The target was a PKD domain-containing protein.

Target sequence: MTKDKPIINFNWKFGDDESETLTLDEKEVPEGFADSEFDLFIVPDGKDPVIHLTKGNGIALSDNNIKITCTRDRLANTKWKTASWALKITNTSNWRDTLCGGKITRYSYYPAERVEE

Starting minibinder sequence: SELLEDYSPEERRQFRRDLREFLREKLAKMEAIMAADGEIRPDRDYRIARFDAPGGRVYMLGFNYVAGRALLEALEALA

Backbone model:
Amino acid sequence: MTKDKPIINFNWKFGDDESETLTLDEKEVPEGFADSEFDLFIVPDGKDPVIHLTKGNGIALSDNNIKITCTRDRLANTKWKTASWALKITNTSNWRDTLCGGKITRYSYYPAERVEE
Amino acid sequence: SELLEDYSPEERRQFRRDLREFLREKLAKMEAIMAADGEIRPDRDYRIARFDAPGGRVYMLGFNYVAGRALLEALEALA
């Protein structure tokens, strides 16, 4: 039976660099994990462009840890408050699967933090 | 809600007991790491773990310390 993948919701702040770490239990690490390709898509609600993170460009692996980093360079001049995200893994046999996904919500402490246009 | 739809009342109680024990174990490991070196950020560092539920069902759960603690406290309030 196919199981739903974990739903993980991030809470980010306007104006900040953001980092999340996902740690898999060692017994759940797929074979060939370190050699797999990783694609994390952030799809904003509204008209802002999709943000796409990859190994070496926002995704870093260390053993069973996946570090996701989305810096101000990628977030600058964006207006979205909410987005959907998903992390896809493609193994060495070119089989792509979703590891997890969820929602991202961005907060501000004052209105000027959001980009005005 | 749909997660427990096919369980009998006794199986639902067993599911909640098993989930409480699972969370206690995982959170205790996070607490030990935080006490030792403080490398875990409780609201940013997520664990993805396999939960083996009654009836041979398997779930993959993802949570940080804050979320896991909140769920455990809610389950303990039902006990």

All structures and effects on binding described here were computed, not measured.

The first variant, Gly62Gln, altered a position in the binder's second strand that grazed target Pro6, Ile7 and Ile8. The modelled interface deteriorated sharply. No reliable bound arrangement emerged, suggesting that there was too little room for glutamine where glycine had needed none for a side chain.

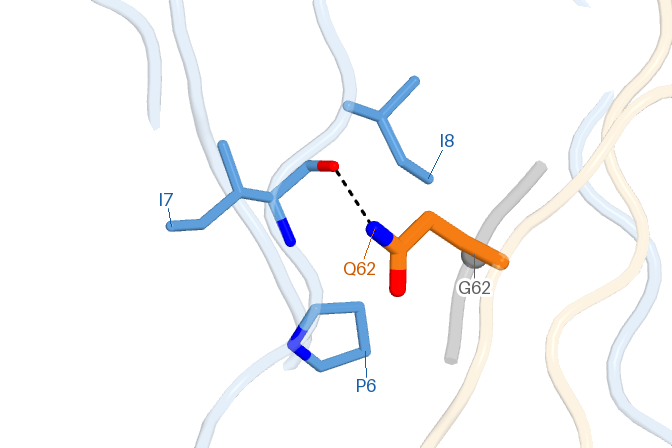
Gly62Gln with target Pro6, Ile7 and Ile8, showing the old side chain in gray, the new one in orange and target residues in blue. Here and below, any dashes link polar atoms that lie close in one sampled model; a bond that most other predictions lack is treated as absent in the text.

Arg44Ile replaced a binder loop residue that formed salt bridges with target Glu18 and Glu20 and a main-chain hydrogen bond with Thr21. The substitution was predicted to be very harmful. The binder could no longer be placed with confidence, probably in part because isoleucine cannot pair with the acidic side chains.

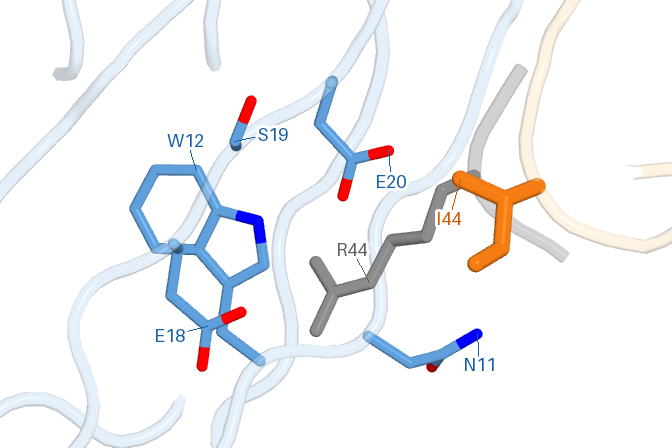
Arg44Ile with target Glu18, Ser19 and Glu20.

In the binder's first strand, Ile48Tyr changed a residue that lay against target Ile8, Leu22 and Leu24 and made backbone hydrogen bonds with Thr23 and Asp25. This variant came out behind in the prediction. Tyrosine kept those bonds and the Leu24 contact, reached Pro6, Leu99 and Cys100, and hydrogen-bonded to the Leu99 backbone. However, it lost Ile8 and Leu22, so the ring may have fitted this hydrophobic patch poorly.

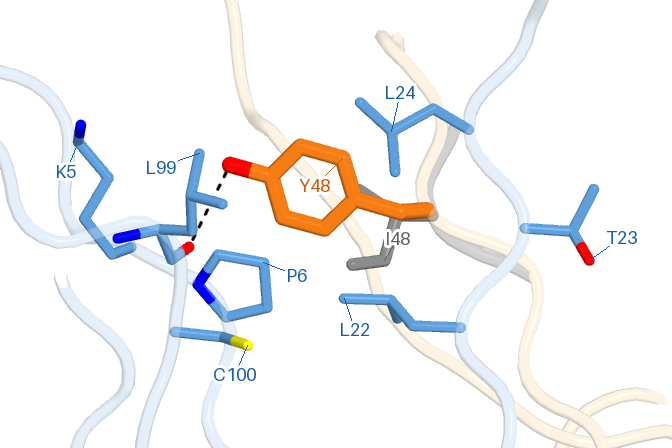
Ile48Tyr with target Pro6, Leu22, Leu24, Leu99 and Cys100.

Arg44Glu reversed the charge of the arginine paired with target Glu18 and Glu20. It was predicted to destabilize the complex. The backbone bond to Thr21 survived, but the salt bridges did not. Both substitutions at this position thus pointed to a need for positive charge, although the contacts did not explain why glutamate cost less than isoleucine.

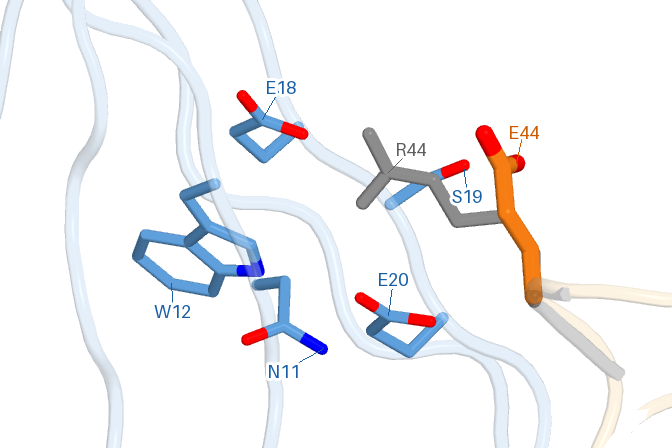
Arg44Glu with target Glu18, Ser19 and Glu20.

Val58Lys affected a second-strand residue in marginal contact with target Lys3. The modelled interface was essentially unchanged. Lysine only brushed Asp4, consistent with a peripheral position. Elsewhere, binder Arg50 gained a salt bridge with target Glu28, while binder Arg41 lost its hydrogen bond to target Thr21.

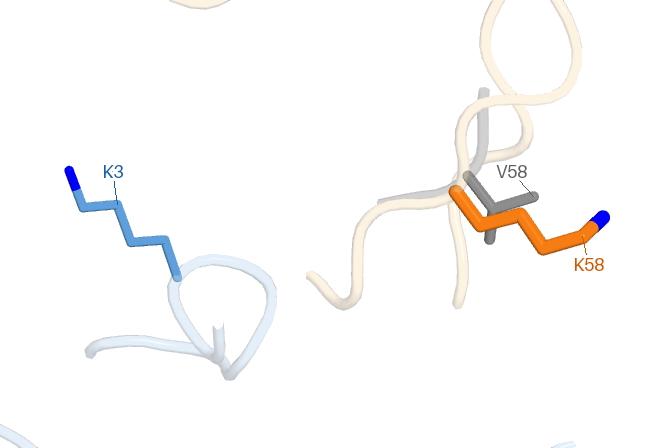
Val58Lys with target Lys3.

On the same strand, Met60Arg replaced a side chain resting on target Pro6 and Glu28. The variant was predicted to bind more weakly. Arginine retained the Pro6 contact and formed a salt bridge with Glu28, while the bond from binder Arg41 to target Thr21 disappeared. The previous variant had tolerated that same loss, so the contacts offered no clear explanation.

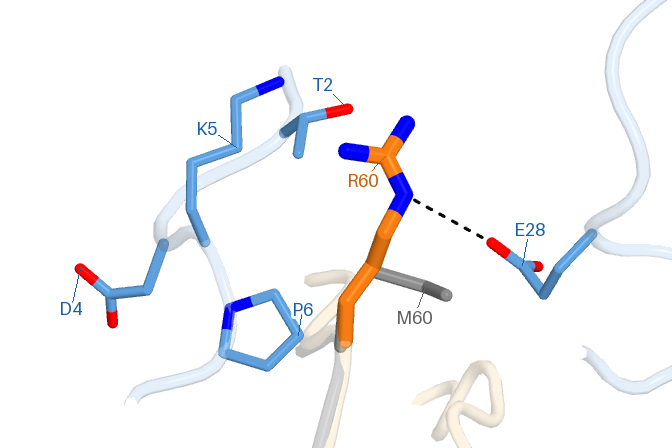
Met60Arg with target Asp4, Pro6 and Glu28.

Ile48Val shortened the side chain seated against target Ile8, Leu22 and Leu24. In the prediction, it fell behind the parent sequence. Valine preserved the backbone bonds but packed only against Leu24. Both a larger and a smaller residue had now lost Ile8 and Leu22, suggesting that isoleucine matched the shape of this patch.

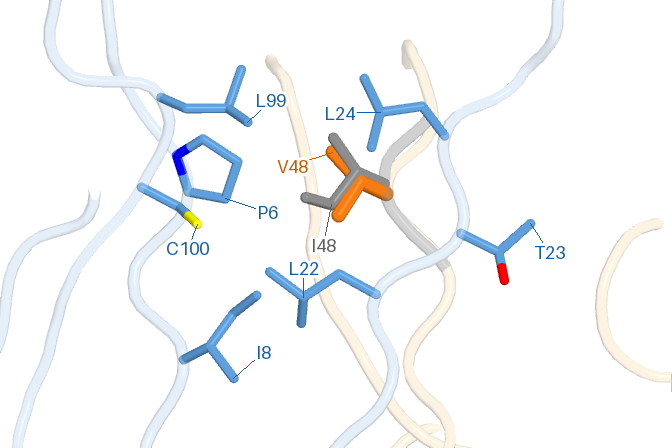
Ile48Val with target Ile8, Leu22 and Leu24.

Arg47Tyr changed the neighboring first-strand residue, which leaned on target Thr23. The modelled interface improved greatly, and the variant became the parent sequence. Tyrosine lay against both Thr23 and Asp25 and hydrogen-bonded to Asp25, probably benefiting from a flat ring that covers the strand and a hydroxyl suited to a polar partner. Binder Lys29 also gained a salt bridge with target Asp25, and binder Ile40 settled against target Thr21, although binder Tyr46 lost its packing with target Phe10 and Leu22.

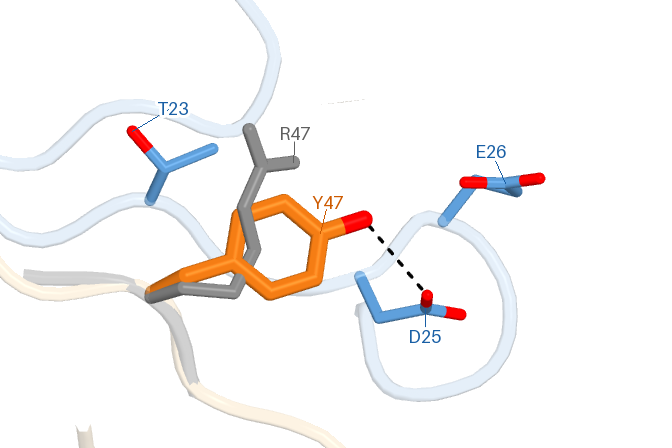
Arg47Tyr with target Thr23, Asp25 and Glu26.

Ala49Tyr enlarged a small first-strand residue that sat against target Asp25. This was predicted to destabilize the complex severely. The new tyrosine made little contact with Asp25, and binder Lys26 and Lys29 both lost their salt bridges to it. The ring had probably crowded the aspartate away from these partners, a cost that restored packing at binder Tyr46 did not offset.

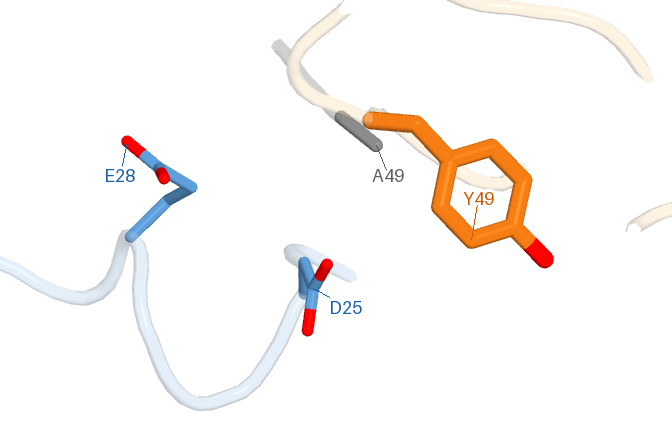
Ala49Tyr with target Asp25 and Glu28.

Asp45Ala removed a first-strand carboxylate that lay near target Glu20, from a residue that also touched Thr21 and hydrogen-bonded to its backbone. The variant was predicted to bind more tightly and was carried forward as the parent sequence, with Tyr47 retained. Alanine scarcely reached Thr21, but relief of the repulsion with Glu20 probably outweighed the lost contacts. In addition, binder Arg44 hydrogen-bonded to the target backbone at Ser19 and Thr21, and binder Ile33 met target Thr23.

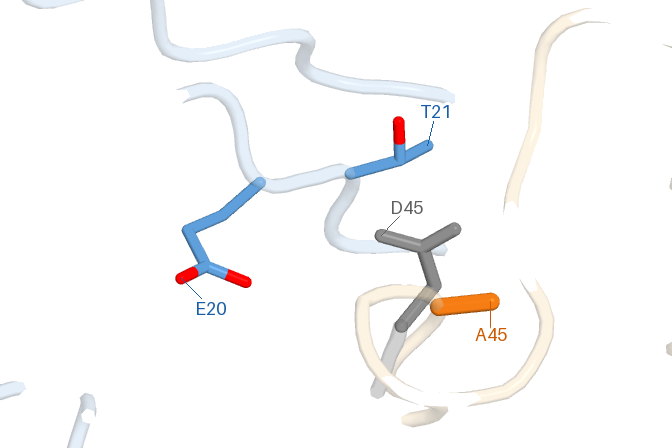
Asp45Ala with target Glu20 and Thr21.

Arg41Gln altered a binder loop residue that by then had no persistent contact with the target. The substitution was predicted to be harmless, with no gain, and was not kept. Glutamine did not engage the target either, which probably explained the lack of effect.

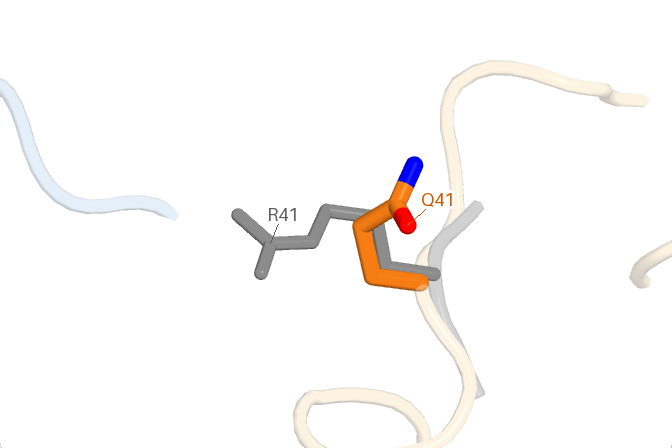
Arg41Gln, with no target residue near enough to be drawn.

Ala45Leu lengthened the side chain that skimmed target Thr21. It came out level with the parent sequence in the prediction. Leucine packed against Thr21, but binder Ile40 lost its own contact there, and binder Arg44 no longer packed against target Glu20. Since alanine and leucine fared alike, the absence of negative charge appeared to matter more than size.

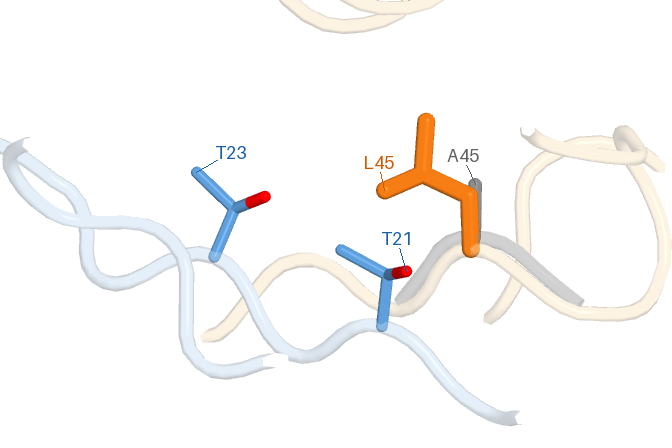
Ala45Leu with target Thr21 and Thr23.

Leu61Ile exchanged a second-strand residue at the fringe of target Pro6 for its isomer. The modelled interface neither improved nor deteriorated. Isoleucine made the same faint contact, so the altered branching probably went unnoticed by the target.

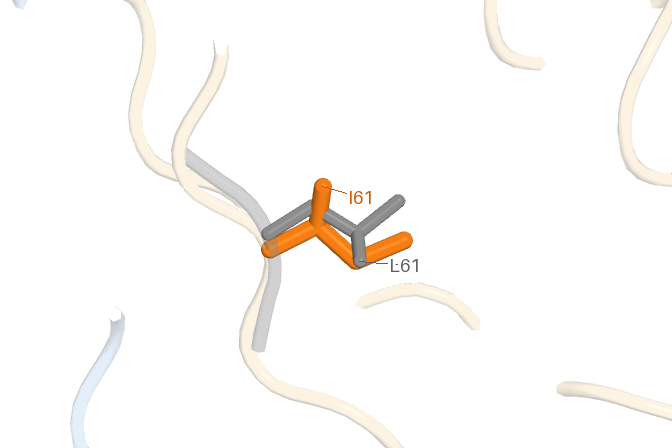
Leu61Ile, with no target residue close enough to be shown.

Met60Pro replaced the methionine, which in this parent sequence lay against target Asp4 and Glu28. The predicted stability of the complex stayed about the same. Proline packed against Asp4 and Lys5, while binder Arg50 took up packing and a salt bridge with target Glu28, possibly compensating. Methionine therefore seemed dispensable, even though arginine had been unfavorable here in the earlier background.

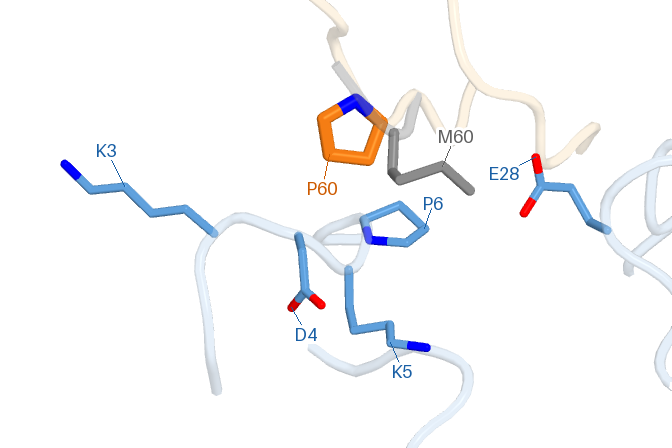
Met60Pro with target Asp4, Lys5 and Glu28.

Gly56Glu added an acidic side chain at a second-strand position with no lasting target contact. The effect was predicted to be neutral. Glutamate also stayed clear of the target, presumably too far away for its charge or bulk to matter.

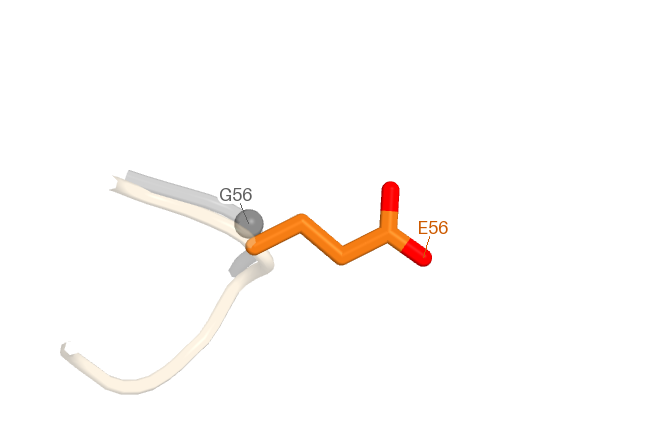
Gly56Glu, with no target residue within drawing range.

Tyr46Val replaced a first-strand residue that packed against target Ile8, Phe10 and Leu22, hydrogen-bonded to the Asn9 backbone, and paired through its main chain with Thr21 and Thr23. The variant came out even with the parent sequence in the prediction and was not adopted. Valine gave up Phe10 and Asn9 but retained Ile8, Leu22 and the main-chain pairing, suggesting that these were the more important contacts.

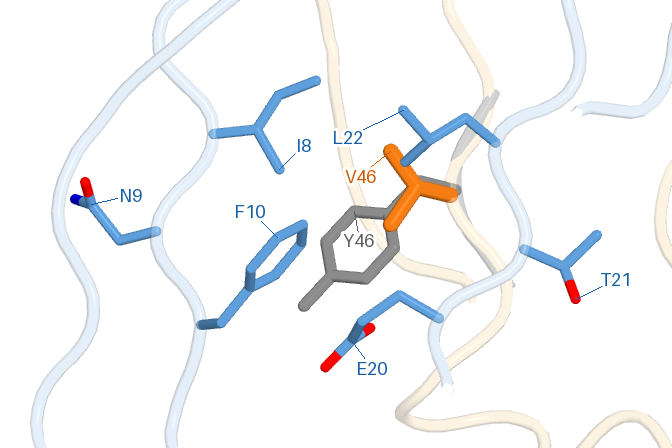
Tyr46Val with target Ile8, Asn9, Phe10 and Leu22.

The best design overall was Asp45Ala/Arg47Tyr, which had a confidently modelled interface and came out far ahead of the starting design in the prediction.

Final sequence: SELLEDYSPEERRQFRRDLREFLREKLAKMEAIMAADGEIRPDRAYYIARFDAPGGRVYMLGFNYVAGRALLEALEALA

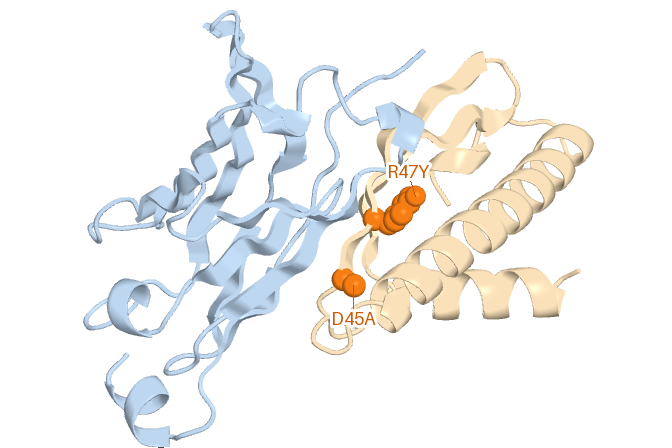
The final complex, with the target in pale blue, the binder in pale orange and the side chains of Asp45Ala/Arg47Tyr as orange spheres.

Overall, the predictions favored a binder that paired its backbone with target Thr21, Thr23 and Asp25 through positions 44, 46 and 48. Binder position 44 called for arginine opposite target Glu18 and Glu20, and position 45 for an uncharged residue. Position 46 accepted tyrosine or valine against target Ile8 and Leu22, whereas position 48 preferred isoleucine on the hydrophobic patch around target Ile8 and Leu24. The largest predicted gain came from tyrosine at position 47, over target Thr23 and Asp25, with binder Lys26 and Lys29 supplying salt bridges to that aspartate.

Binder positions 41, 56, 58 and 61 tolerated the substitutions tested, and position 60 accepted proline. The predictions argued against enlarging binder Ala49 or Gly62, resizing Ile48, placing arginine at position 60, removing the positive charge at position 44, or setting an acidic side chain beside target Glu20.